# Side-chain swaps in a minibinder for a LytR/AlgR family regulator

The target is a LytR/AlgR family response regulator transcription factor from Enterococcus faecalis, possibly just one domain of it. Its binding site is largely helical, with hydrophobic patches bordered by charged residues. All structures and binding outcomes here are computed rather than measured.

Target sequence: MIVFKDNLIHNIYRMKKKEVLLLKVAICDDNPTLTEKINTMLFNYNPNIFETYTYYNPLKLVNQLDQENFDFFILDIEMSEMSGIDLAKKIRERDILSPIVFLTSYKEYMEEVFQVQTFDYLLKPPTEDRLHQVLEKLKQQLEKKEITLYFLVTKLLIKYQPKISFISKKIKDKY

Starting binder: SFEEIQARFVEQVRMALDNYESQIVLIQMKLQETGDKEEAQREKAEAEEEFLRALERIAERFLARLEEEVDAQ

The 73-residue binder has two helices. Helix 1 runs from the target's F4 and L8, past L149, to loop residues I96 and L97. Helix 2 lies along the target's L152 to K174. Each mutant is made from, and compared with, the working design, meaning the best so far.

## R to E at position 14, V to Q at position 70

The model suggests that these swaps leave affinity far lower than before. In helix 1, R14 forms a salt bridge with the target's E146; in helix 2, V70 packs against the target's I167, K170 and I171. The mutant has no reliable pose, and either charge reversal or weaker hydrophobic packing could be responsible.

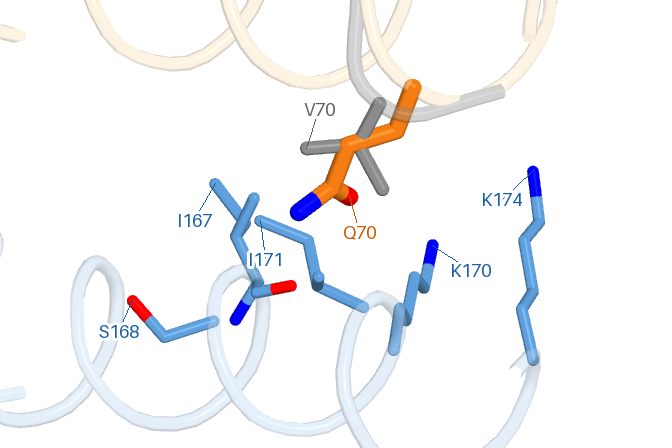
V to Q at position 70, overlaid on the earlier pose near target I167, K170 and I171, with the old side chain gray, the new orange and target residues blue. Dashes in these pictures mark polar contacts in a single prediction; the text follows the consensus of the predictions, so the two can differ.

## E to K at position 21

What this swap does, basically, is sharply reduce predicted binding. E21, in helix 1, rests on the target's L97 and pairs with its K145. The mutant cannot be placed confidently, perhaps because two positive charges now meet.

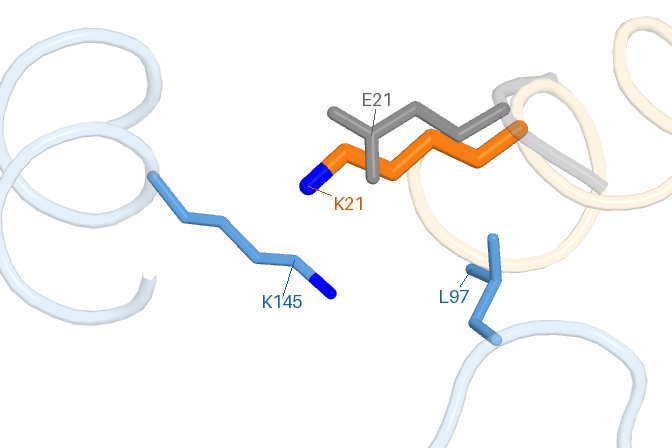
E to K at position 21, overlaid on the earlier pose near target L97 and K145.

## L to S at position 63, A to S at position 72

This mutant probably binds less strongly, the model says. In helix 2, L63 nestles against the target's Y160, K163 and I167, while A72 only grazes its K174. No dependable pose emerges. Losing leucine's packing is the likelier cause, though the swaps are not separated.

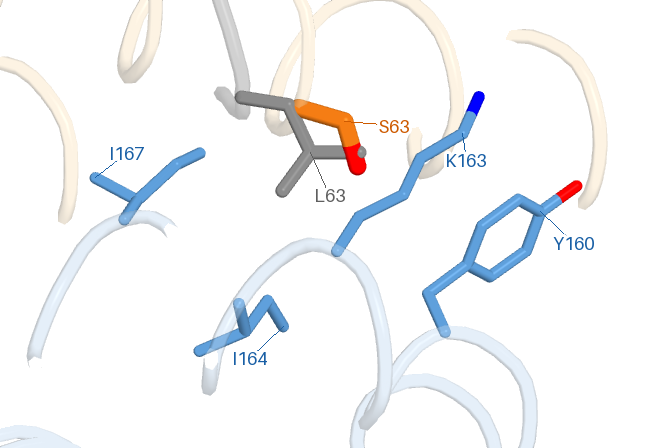
L to S at position 63, with target Y160, K163, I164 and I167.

## V to S at position 25, F to L at position 62

Predicted affinity ends up far lower. V25, in helix 1, contacts the target's I96 and Q117, and F62, in helix 2, brushes its L157 and I164. Both swaps remove hydrophobic surface, but with the mutant's placement uncertain, neither can be singled out.

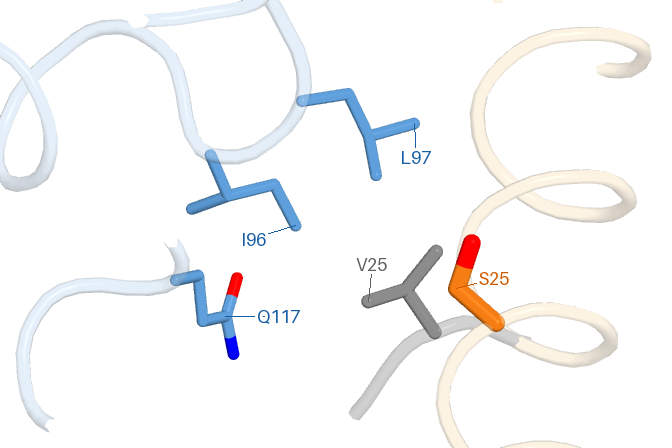
V to S at position 25, with target I96, L97 and Q117.

## R to E at position 14, E to Q at position 67

This pair cuts predicted binding severely. It removes the charge pairing of R14 with the target's E146 and of E67, in helix 2, with its K170. Losing both may be the problem, although there is no trustworthy pose to inspect.

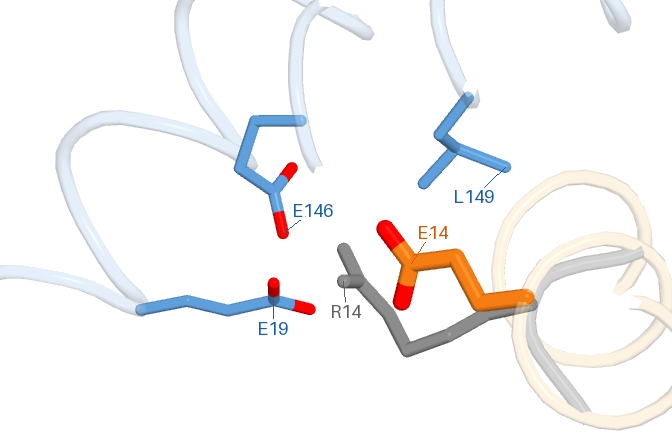
R to E at position 14, overlaid on the earlier pose near target E19, E146 and L149.

## E to D at position 56

The mutant is expected to bind more strongly. In helix 2, D56 keeps glutamate's salt bridge to the target's K159 and adds a hydrogen bond to its Y160. Being one carbon shorter may position the carboxylate to reach both. This becomes the working design.

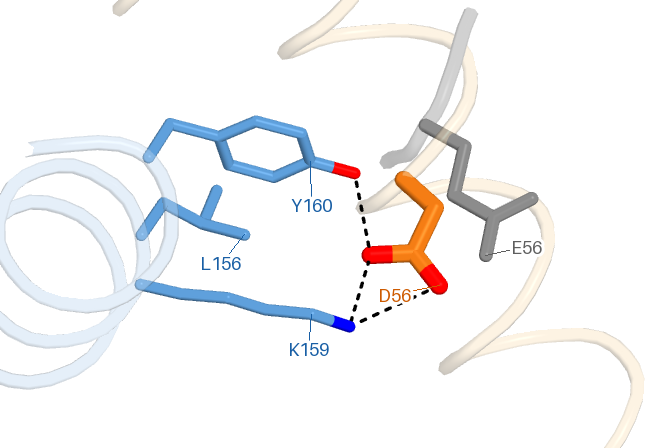
E to D at position 56, with target L156, K159 and Y160.

## L to A at position 55, A to I at position 59

The model suggests that these helix 2 swaps leave affinity much lower. L55 lies against the target's L156, and A59 against its Y160. Shrinking the first could leave a gap, and enlarging the second could crowd the tyrosine, but the pose is too uncertain to tell.

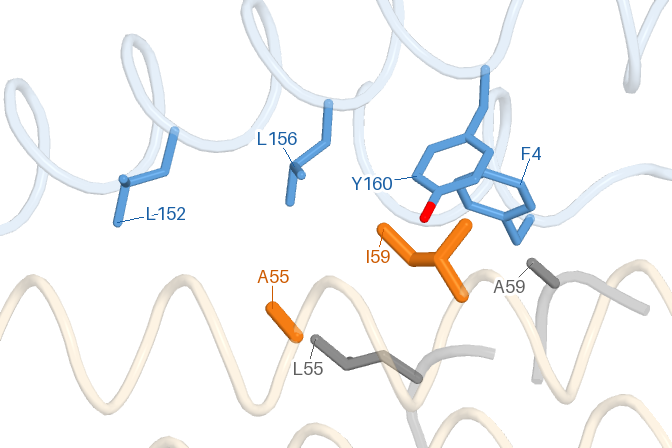
L to A at position 55 and A to I at position 59, with target F4, L152, L156 and Y160.

## S to A at position 22

What this swap does is boost predicted binding. In helix 1, S22 hardly reaches the target's I96 and L97, whereas A22 packs against both, although the binder's M29 loses touch with target Q117. Alanine plausibly suits this greasy patch and also favors a helix. It joins D56 in the working design.

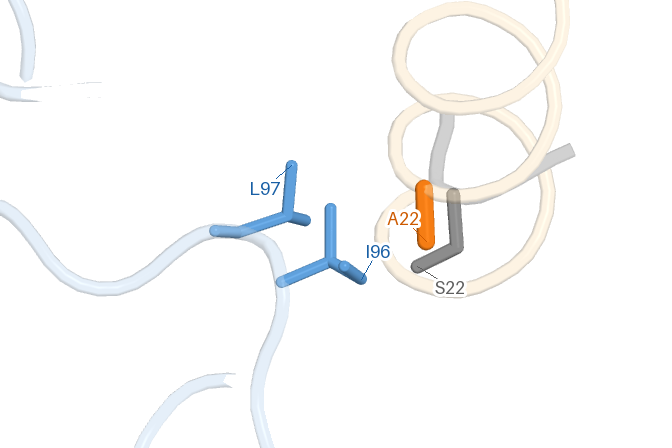
S to A at position 22, with target I96 and L97.

## V to M at position 25

This mutant probably binds less strongly, going by the prediction. M25 keeps valine's contacts with the target's I96 and Q117 and adds L97. The binder's M29 gains contact with I96, but its A22 loses it. The longer chain may disturb its neighbor's fit, so extra contacts need not help.

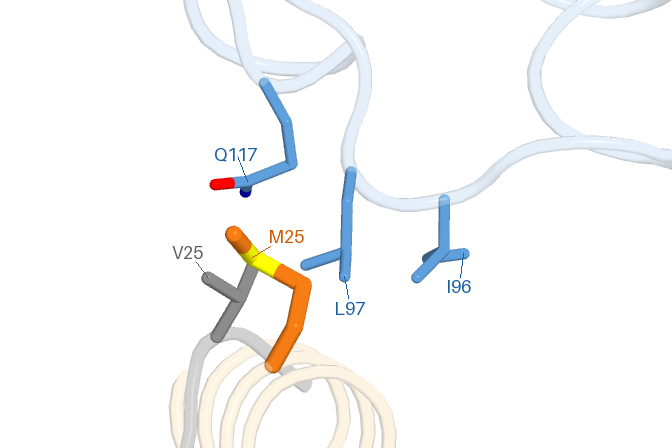
V to M at position 25, with target I96, L97 and Q117.

## A to P at position 22

Modelled affinity falls a long way. P22 still touches the target's I96 and L97, but the binder's V25 and E60 lose contact with target I96 and Y160, respectively. Proline cannot donate a backbone hydrogen bond and may distort helix 1.

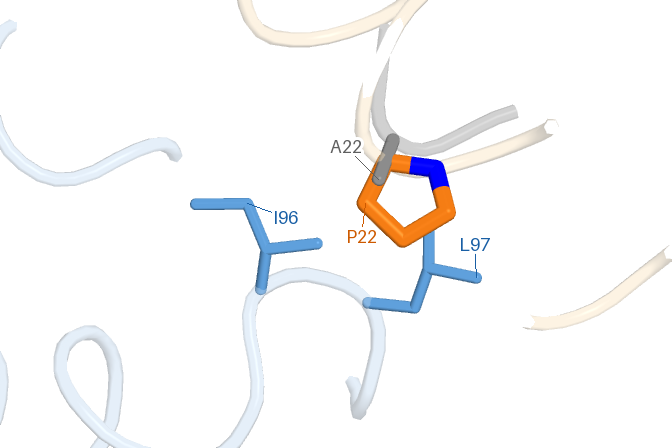
A to P at position 22, with target I96 and L97.

## D to P at position 56

This swap leaves predicted binding about where it was. P56 gives up the salt bridge to the target's K159 and only skims its Y160. The binder's F9 gains contact with target V153, while its E60 and L63 each lose a contact. These changes do not explain why proline is tolerated. The working design keeps D56.

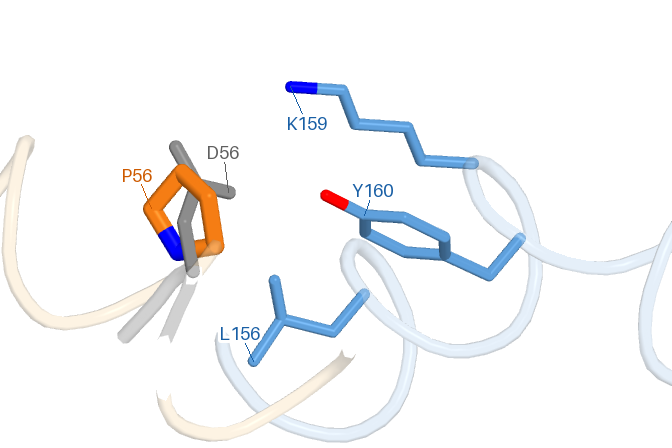
D to P at position 56, with target L156, K159 and Y160.

## V to I at position 10

The mutant is expected to bind about as strongly. In helix 1, V10 touches the target's I12 and K16, while I10 touches its L8, I12 and M15. The binder's Q6 gains a hydrogen bond to target N11, and its F9 loses target L157. The trade appears even, and V10 stays.

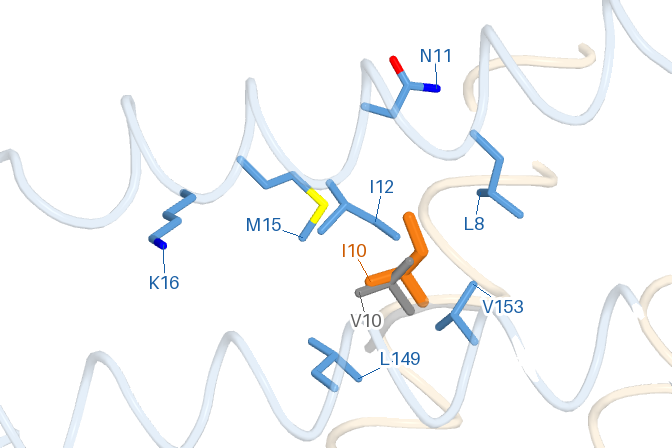
V to I at position 10, with target L8, I12, M15 and K16 among the neighbors.

## R to E at position 14

The model suggests that this swap alone lowers affinity. R14 bridges to the target's E19 and E146, despite the like-charged K16 nearby. E14 pairs instead with the target's K16 and K145, still touching L149, while the binder's L17 and E21 lose their contacts with K145. The new pairings seem a poor substitute.

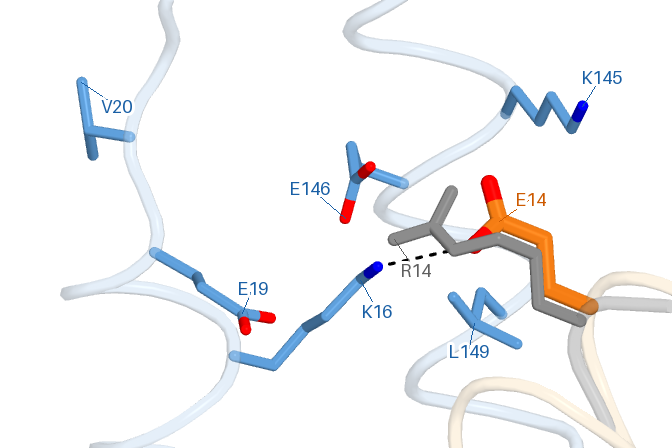
R to E at position 14, with target K16, E19, K145, E146 and L149.

## D to Q at position 56

What this swap does, in the model, is reduce binding. Q56 loses aspartate's bonds to the target's K159 and Y160, and the binder's E60 slips off Y160. Proline loses the same interactions at no clear cost, so their absence cannot be the whole explanation.

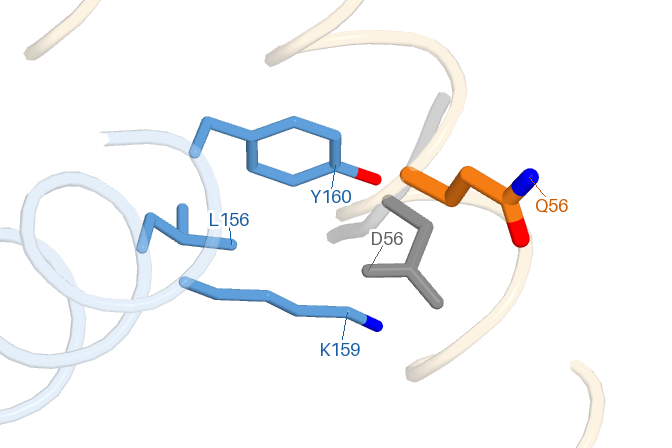
D to Q at position 56, with target L156, K159 and Y160.

## E to L at position 21, Q to L at position 73

This mutant is predicted to bind more strongly. L21 trades glutamate's salt bridge for packing against the target's K145, whose stem is nonpolar, and retains contact with L97. At the binder's tail, L73 settles on target Y175, which Q73 scarcely touches. Elsewhere, the binder's V10 gains target Y150, while its L17, A22 and V25 each lose a contact. Either leucine could supply the gain, and both enter the working design.

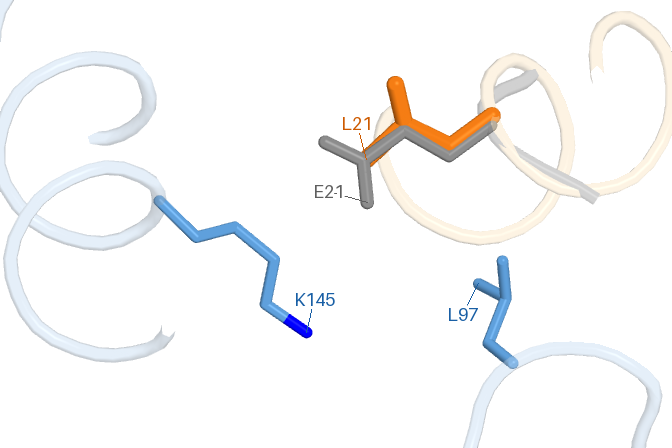
E to L at position 21, with target L97 and K145.

## R to A at position 14, D to Y at position 71

Computed affinity drops steeply. A14 still touches the target's L149 but cannot pair with E146. In helix 2, Y71 replaces aspartate's salt bridge to target K170 with a hydrogen bond and loses the backbone bond to K174. The binder's E60 gains a bridge to target K163, but its V10, L17 and L21 each shed a contact. Either swap may contribute, and neither is kept.

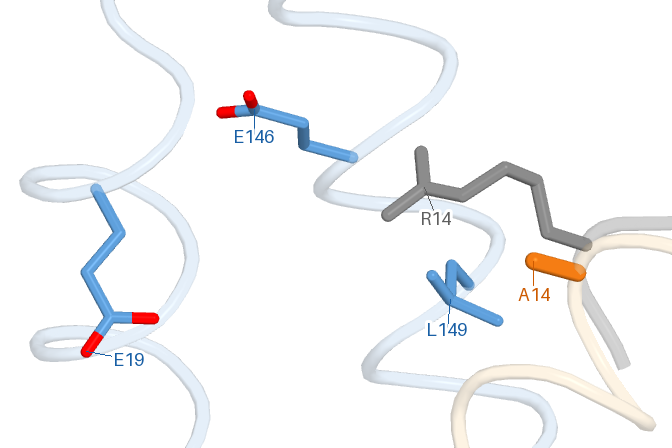
R to A at position 14, with target E19, E146 and L149.

## What this target wants from a binder

The best design carries L21, A22, D56 and L73. It has a confidently modelled interface and is predicted to bind far better than the start.

Final binder: SFEEIQARFVEQVRMALDNYLAQIVLIQMKLQETGDKEEAQREKAEAEEEFLRALDRIAERFLARLEEEVDAL

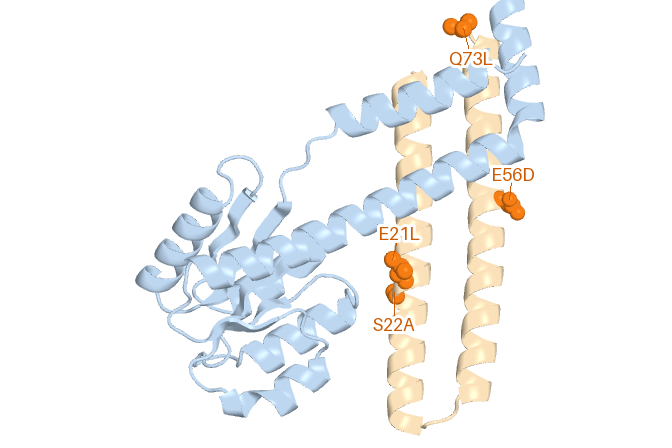
The final complex, with the target pale blue, the binder pale orange and changed side chains as orange spheres.

The predictions favor a hydrophobic face on both binder helices. In helix 1, F9, V10, V13 and L17 cover the target's I12 and its T148 to L157 stretch, with isoleucine equally acceptable at position 10. Against the target's I96 and L97, they favor compact A22 and V25, beside L21, which is supported only together with L73. In helix 2, F51, L55, A59, L63, L66 and V70 line the target from L152 to I171, though none is tested alone.

Among charged positions, the predictions favor R14 facing the target's E146 and D56 beside its K159, although proline does about as well at 56. The binder's D18 pairs with target K145, and its E67 and D71 with K170.

The single swaps to avoid are glutamate at 14, lysine at 21, proline at 22, methionine at 25 and glutamine at 56. The paired swaps also caution against making the hydrophobic face smaller or more polar.